Side-chain replacements in a minibinder against a bacterial isochorismatase-like protein

The target is a bacterial isochorismatase-like domain-containing protein.

Target sequence: MLVRNQTILVLVDVQEKLLPVMHQSEKLLKNLEILVEGATILDIPIIWLEQYPKGLGPTVPSLKALLQAAEISPLEKMTFSGVPHPQFQAILEQQPEAHFVVAGIETHVCVYQTVRDLLLLDREVEVVSDAVASRVEPNIELGLNKMIQLGANLTSVEMVLFELLESAEDAKFKEISRLIR

Starting binder sequence: QSPELFFADVAMGMYSMPNLKAKVAYLKDAVEETKEQVKESDDPEGFKKALGDVEFMYEDMKEMLKEQEAAEAAQ

Computed backbone of the complex, before any changes:
Amino acid sequence: MLVRNQTILVLVDVQEKLLPVMHQSEKLLKNLEILVEGATILDIPIIWLEQYPKGLGPTVPSLKALLQAAEISPLEKMTFSGVPHPQFQAILEQQPEAHFVVAGIETHVCVYQTVRDLLLLDREVEVVSDAVASRVEPNIELGLNKMIQLGANLTSVEMVLFELLESAEDAKFKEISRLIR
Amino acid sequence: QSPELFFADVAMGMYSMPNLKAKVAYLKDAVEETKEQVKESDDPEGFKKALGDVEFMYEDMKEMLKEQEAAEAAQ
Repeated sequence: MLVRNQTILVLVDVQEKLLPVMHQSEKLLKNLEILVEGATILDIPIIWLEQYPKGLGPTVPSLKALLQAAEISPLEKMTFSGVPHPQFQAILEQQPEAHFVVAGIETHVCVYQTVRDLLLLDREVEVVSDAVASRVEPNIELGLNKMIQLGANLTSVEMVLFELLESAEDAKFKEISRLIR
Repeated sequence: QSPELFFADVAMGMYSMPNLKAKVAYLKDAVEETKEQVKESDDPEGFKKALGDVEFMYEDMKEMLKEQEAAEAAQ
């Protein structure tokens, strides 16, 4: 169950040279934009990951703009999992009560390995099923099923935002509802 | 296969290699494969851009390997 002061969003590798070739990439990007903007409206901390941006390009412009406006900096990695990153490790130590909401690409690679590592550390993890993708659909299905078997919960962008609003003020409800419409 | 999907497949293939030497060898072959795509595809300009991106990764991984080997030689 998501509570605003215990929730951290992890955004995995939504980069210019990867996103366009994901299964249903336009719908995926729309969902990611809603999720990220909703998280910033609700003051949810975001761990922003990038894989080898020198070679794979930066995070796509629309998400980068949202994250930079919220004064968030990317964590660059060469590993598939984001968990080994020293700043990710520091957050894990500082936030022992944190529940993780994970979105991005690819479902069966970097998302999967990040979720697996969090679950191995006994953390609560929710995977945003309509905000993850892989290049081909079967790998999305396999990645999600494997993460469930390891103890992750599935959620959606709408479920995340409405669950967090249950603990939020009415003024923010109108803003969130406008994003989702 | 589009040039963008071709590049993403090359990148993921490179990442699945177990070490820098294997990554460099993989990318050397990928450069040649991308050159063939420039010649043979119906989108040679798209594959020229992909070639530039694959060549960048190849040179960058060679530099990383050179640095690793220099560090190992200093032991």

All structures and binding changes here are computed predictions, and none was confirmed by measurement.

Asp9→Leu/Met12→Val in the binder's first helix is expected to lower affinity for the target sharply. Asp9 forms a salt bridge with target Arg135, whereas leucine can only rest against it. The shorter Val12 still meets Arg135 but no longer reaches target Val109. Either loss could matter, and the starting design remains the reference.

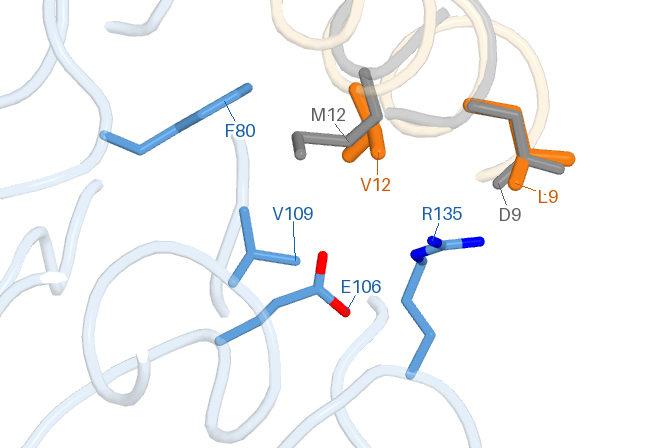
Asp9→Leu/Met12→Val near target Phe80, Glu106, Val109 and Arg135, with old side chains in gray, new ones in orange and target residues in blue. These views use one predicted model apiece and draw its polar contacts as dashes; a bond that most other predictions lack is treated as absent in the text.

The Leu5→Ser variant shows reduced predicted binding. Leu5, early in the first helix, lies against target Val21 and Arg135, which the small, polar serine only grazes. Binder Met12 also loses contact with Arg135. This patch of target loops seems to need a nonpolar side chain of some length.

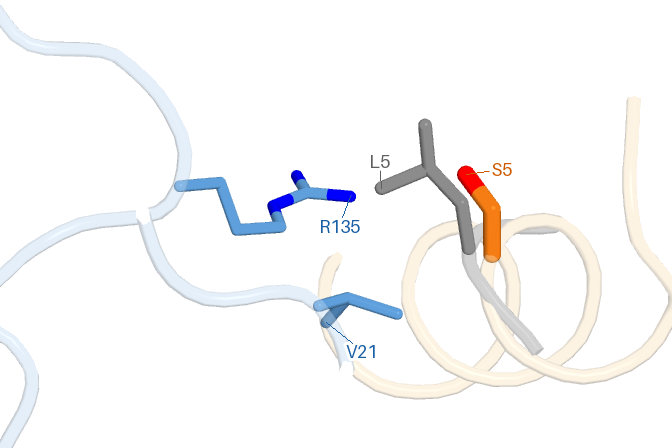
Leu5→Ser beside target Val21 and Arg135.

Within the binder, the Asp9→Trp/Asp60→Trp change greatly decreases predicted affinity. It removes the salt bridge to target Arg135, along with the bonds that Asp60 makes from the third helix: a salt bridge to target Lys54 and a hydrogen bond to target Tyr52. The variant cannot be placed reliably on the target, so the contacts of the tryptophans are unknown.

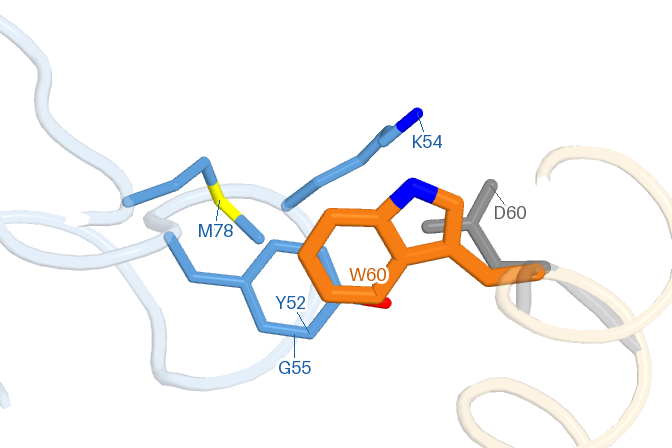
Asp60→Trp, with the variant laid onto the earlier design's pose, near target Tyr52, Lys54, Gly55 and Met78.

With Tyr15→Ala/Met61→Val, predicted binding improves, and this variant becomes the reference. In the first helix, Tyr15 touches target Gln51, Tyr52 and Phe80, of which alanine keeps only Phe80. In the third, Val61 all but gives up the methionine's contact with Tyr52. Binder Met64, however, now settles against target Tyr52 and Met78. Trimming bulk may allow a better fit here, though neither replacement can be credited separately.

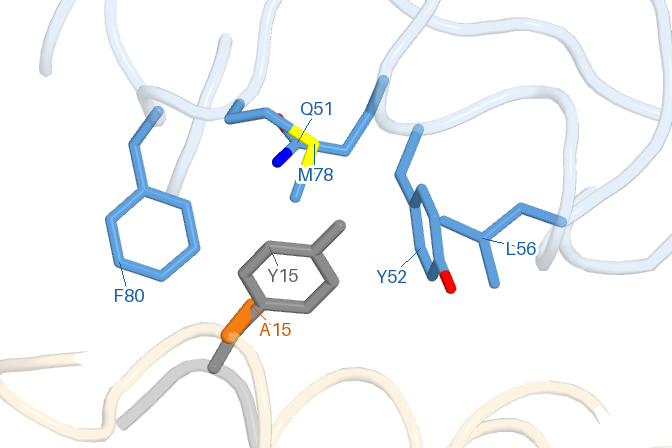
Tyr15→Ala among target Gln51, Tyr52, Leu56, Met78 and Phe80.

The Phe7→Leu variant's predicted affinity falls steeply. From the first helix, the Phe7 ring lies against target Lys17 and Leu56, while leucine only brushes Lys17. Binder Met12 also parts from target Arg135, and binder Met64 from target Met78. Being hydrophobic is apparently not enough, and the ring's reach and flat face probably help seat the helix.

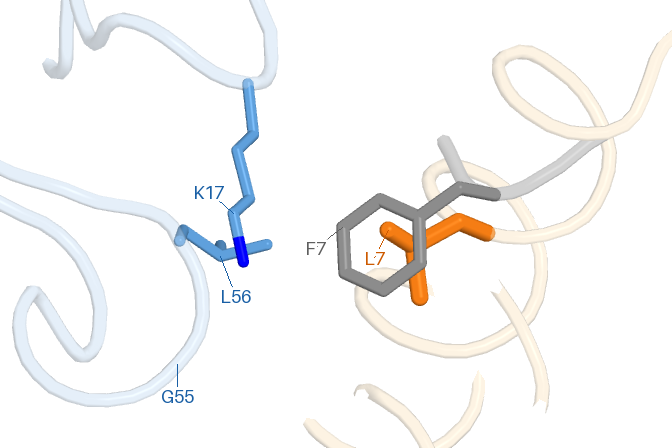
Phe7→Leu near target Lys17, Gly55 and Leu56.

Carrying Asp60→Tyr, the binder is predicted to be much weaker than the reference. No dependable bound arrangement emerges. Tyrosine can form hydrogen bonds, but it is much larger than aspartate and has no negative charge to offer target Lys54. As a lone replacement, it points to Asp60 as an anchor beside target Tyr52.

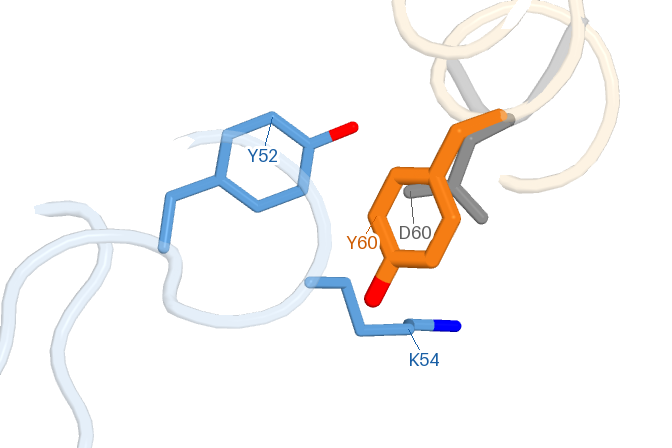
Asp60→Tyr, with the variant laid onto the earlier design's pose, near target Tyr52 and Lys54.

Glu4→Gln in the binder is expected to leave affinity about the same. Both side chains sit near the start of the first helix and only skim target Val21, so the charge seems to contribute little. The reference keeps Glu4.

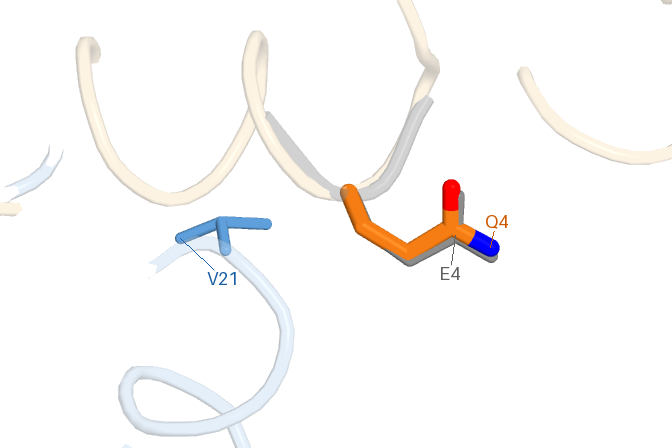
Glu4→Gln beside target Val21.

The Phe7→Tyr/Met12→Tyr variant shows reduced binding in the prediction. Tyr7 stays on target Lys17 and trades Leu56 for Gly55, hydrogen bonding to its backbone. Tyr12 keeps the methionine's target partners, Val109 and Arg135, adds Leu18, Phe80 and Glu106, and hydrogen bonds to Glu106. These richer contacts do not explain the decline. One possibility is that burying the hydroxyls costs more than their new bonds return.

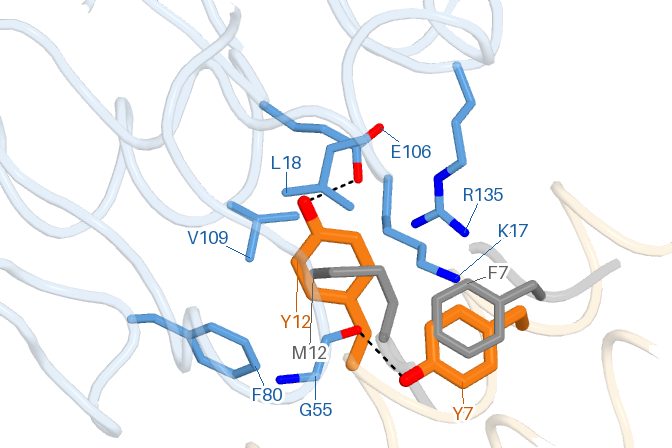
Phe7→Tyr/Met12→Tyr among target Lys17, Leu18, Gly55, Phe80, Glu106, Val109 and Arg135.

The Phe7→Gln/Ala8→Gln change markedly decreases the binder's predicted affinity. Like leucine, glutamine at position 7 makes only a glancing contact with target Lys17. Gln8 presses on target Val21, which alanine scarcely reaches, but binder Met12 comes away from target Val109. Losing the ring is a plausible cause, although Gln8 may contribute.

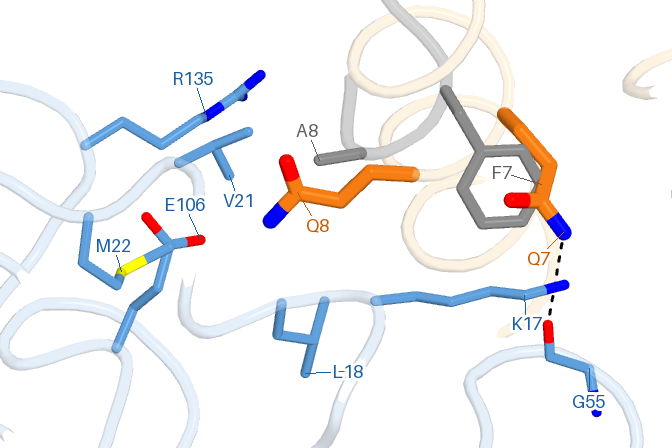
Phe7→Gln/Ala8→Gln near target Lys17, Leu18, Val21, Met22, Gly55, Glu106 and Arg135.

With Phe56→Met/Met57→Thr, predicted binding weakens severely. In the reference, these third-helix neighbours cover a stretch of the target, Phe56 against Lys54 and Met57 against Tyr52 and Gly55. The variant has no trustworthy pose. Both replacements shed nonpolar surface, and the branched threonine suits a helix less well, so fit or fold could suffer.

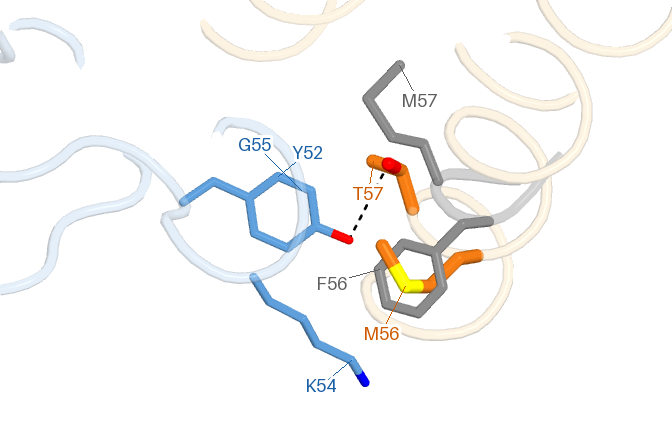
Phe56→Met/Met57→Thr near target Tyr52, Lys54 and Gly55.

The Asp9→Asn/Ala11→Val variant's computed affinity drops substantially. Asparagine still hydrogen bonds to target Arg135, but the salt bridge is gone, and binder Met12 loses that arginine too. Val11, further along the first helix, makes firmer contact with target Leu56 than alanine does. Since asparagine nearly matches aspartate in shape, the result suggests that charge matters at position 9, though the valine could share responsibility.

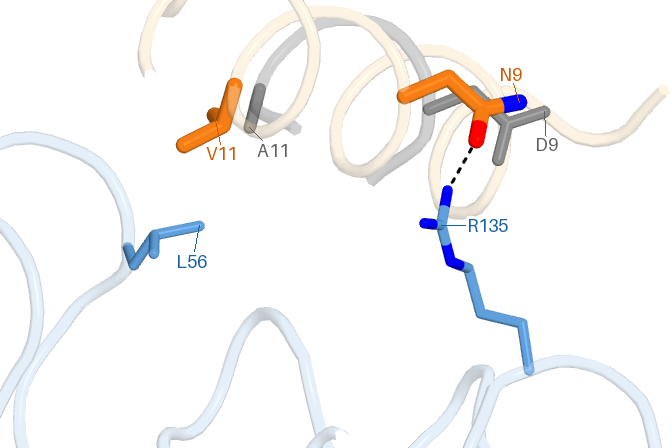
Asp9→Asn/Ala11→Val beside target Leu56 and Arg135.

Carrying Ala15→Leu, the binder is predicted to be stronger than the reference, and it takes over that role. Alanine reaches only target Phe80, while leucine also meets Gln51, Tyr52 and Met78. A medium-sized aliphatic side chain appears to fill this largely hydrophobic hollow well, enough to outweigh binder Phe7 slipping off target Leu56.

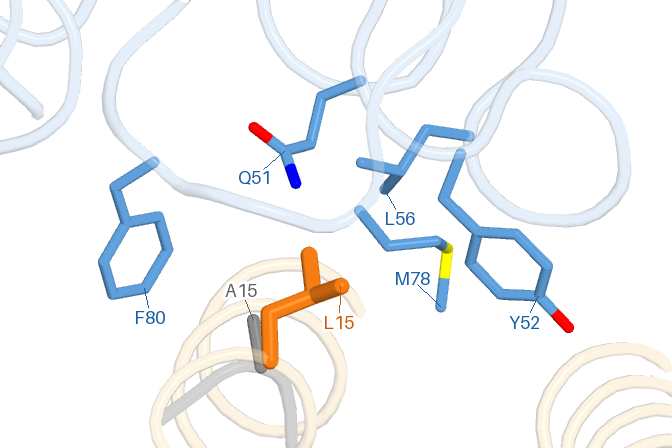
Ala15→Leu among target Gln51, Tyr52, Leu56, Met78 and Phe80.

Leu5→Ala/Asp60→Val in the binder is expected to lower affinity drastically, and the model finds no convincing placement. Alanine lacks leucine's reach toward target Val21 and Arg135. Valine is close to aspartate in size but can form neither its hydrogen bond to target Tyr52 nor its salt bridge to Lys54. Each position has already proved sensitive on its own in the predictions.

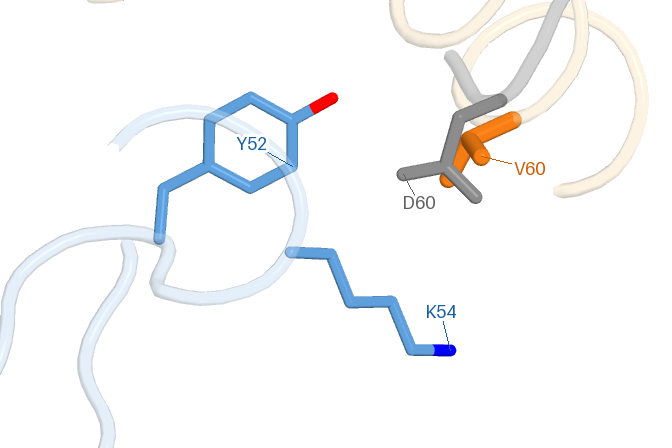
Asp60→Val beside target Tyr52 and Lys54.

The Met12→Phe/Met57→Tyr variant shows greatly reduced predicted binding. In the current reference, Met12 touches target Phe80, Val109 and Arg135. Phenylalanine keeps Arg135 but exchanges the others for Leu18 and Glu106, putting a nonpolar ring against a carboxylate. Tyr57 stays on target Tyr52 and adds a hydrogen bond to the Gly55 backbone. Meanwhile binder Ala11 leaves target Leu56, and binder Leu15 leaves Tyr52, suggesting that one or both rings disturb the surrounding fit.

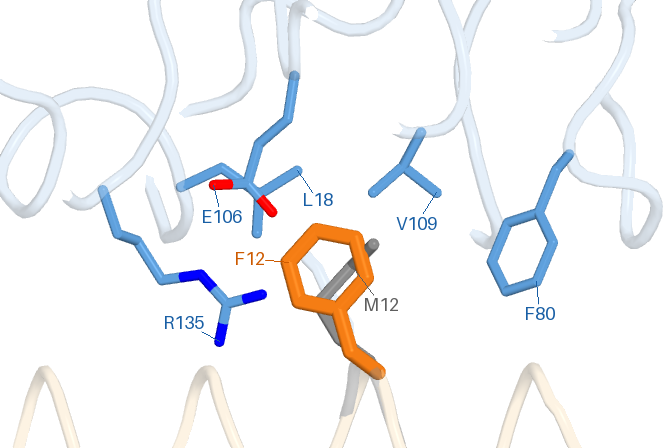
Met12→Phe among target Leu18, Phe80, Glu106, Val109 and Arg135.

Within the binder, the Phe7→Leu/Met14→Phe change strongly decreases predicted affinity. Leu7 again has only a faint hold on target Lys17, while Phe14, in the same helix, simply inherits the methionine's contact with target Tyr52. Nearby contacts reshuffle, with binder Leu5 losing target Arg135 and binder Met12 losing target Phe80. Phe7→Leu alone gave a large drop earlier, so this step says little about position 14.

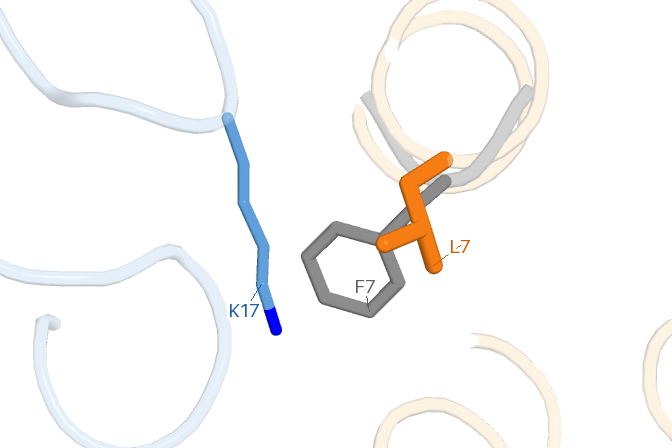
Phe7→Leu, with the old binder laid onto the new pose, beside target Lys17.

With Glu4→Asn/Leu15→Phe, modelled binding weakens. Asn4 stays as marginal to target Val21 as glutamate. Phe15 keeps the leucine's partners and adds target Leu56, but binder Ala11 loses Leu56, and binder Met12 loses target Phe80 and Val109. The ring may be too large to fit without displacing its neighbours. Position 15 is the likelier cause, since position 4 tolerated glutamine, but this step does not isolate it.

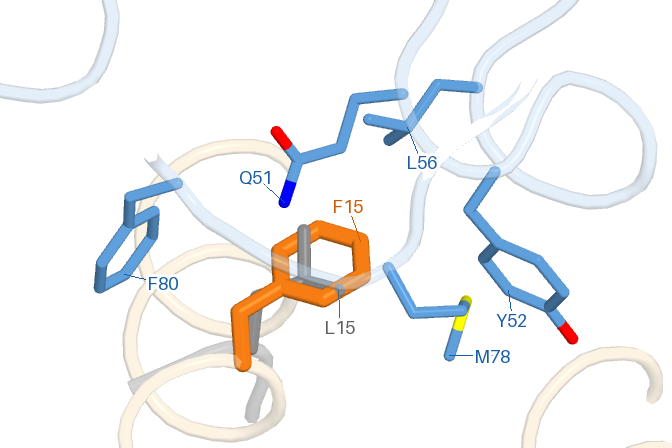
Leu15→Phe among target Gln51, Tyr52, Leu56, Met78 and Phe80.

The Asp60→Phe variant's predicted affinity decreases by a wide margin. The ring lies against target Tyr52 and Lys54, but the hydrogen bond and salt bridge are gone, and binder Leu15 and Met64 both lose touch with Tyr52. Nonpolar contact seems a poor substitute for the carboxylate, in keeping with every other replacement at position 60.

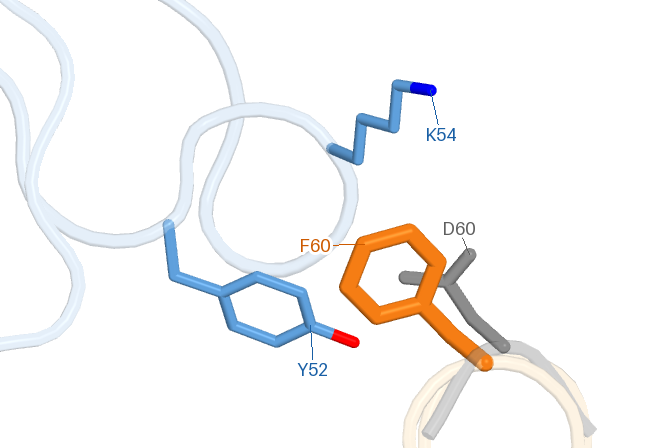
Asp60→Phe beside target Tyr52 and Lys54.

Carrying Ala8→Asp, the binder is predicted to be weaker than the reference. Ala8 sits lightly over target Lys17, Leu18, Val21 and Arg135. Aspartate contacts Val21 and gains a salt bridge with Arg135, but it also comes close to the negatively charged target Glu106. Binder Met12, Ala11 and Leu15 lose target Arg135, Leu56 and Tyr52, respectively. Repulsion and the disturbed fit probably outweigh the new bridge.

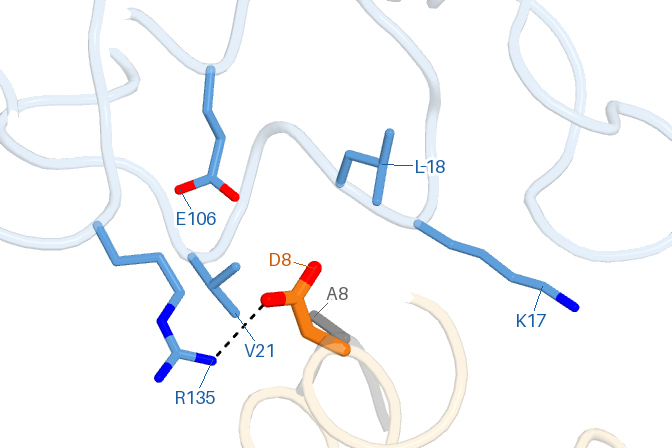
Ala8→Asp among target Lys17, Leu18, Val21, Glu106 and Arg135.

The best design overall is the reference set by Ala15→Leu, which differs from the start by Tyr15→Leu/Met61→Val. It is predicted to bind far better than the starting design, and its interface is modelled with confidence.

Final binder sequence: QSPELFFADVAMGMLSMPNLKAKVAYLKDAVEETKEQVKESDDPEGFKKALGDVEFMYEDVKEMLKEQEAAEAAQ

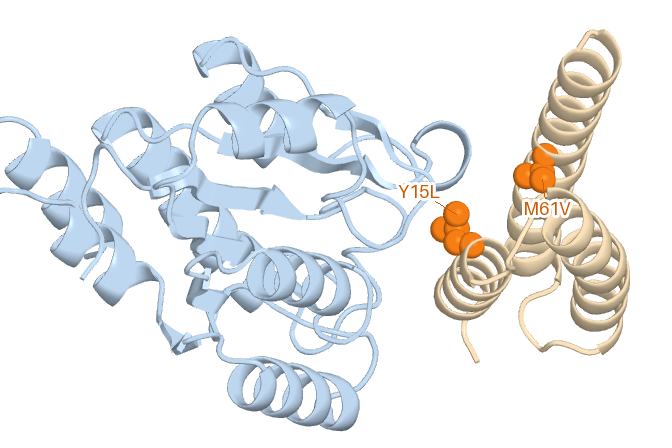
The whole final complex, with the target in pale blue, the binder in pale orange and the side chains that differ from the start as orange spheres.

Against this target, the predictions favor hydrophobic contact from the binder's first and third helices, flanked by well-placed acidic residues. Binder Asp60 is the clearest requirement, bonding to target Tyr52 and Lys54. Binder Asp9, paired with target Arg135, also looks worth keeping, although it was only replaced alongside other residues. Binder Asp53 bridges to target Lys17 but was never varied.

Among the binder's nonpolar positions, the predictions favor leucine at 5 against target Val21 and Arg135, phenylalanine at 7 against Lys17, and leucine at 15 in the hollow formed by Gln51, Tyr52, Met78 and Phe80. Less directly, they support a flexible methionine at 12 over target Phe80, Val109 and Arg135, and Phe56 and Met57 along target Lys54 and Tyr52. Binder Met14 and Met64 complete the cover around Tyr52. Position 8 seems best left small, while position 4 accepts glutamine.

The changes to avoid are removing the anchoring carboxylates, shrinking binder Leu5, giving up the ring at 7 and placing a negative charge near target Glu106. Aromatic rings at 12 and 15 also appear unfavorable, on evidence from paired replacements. An added contact or hydrogen bond is no assurance of better predicted binding, especially when neighbouring residues lose their hold on the target.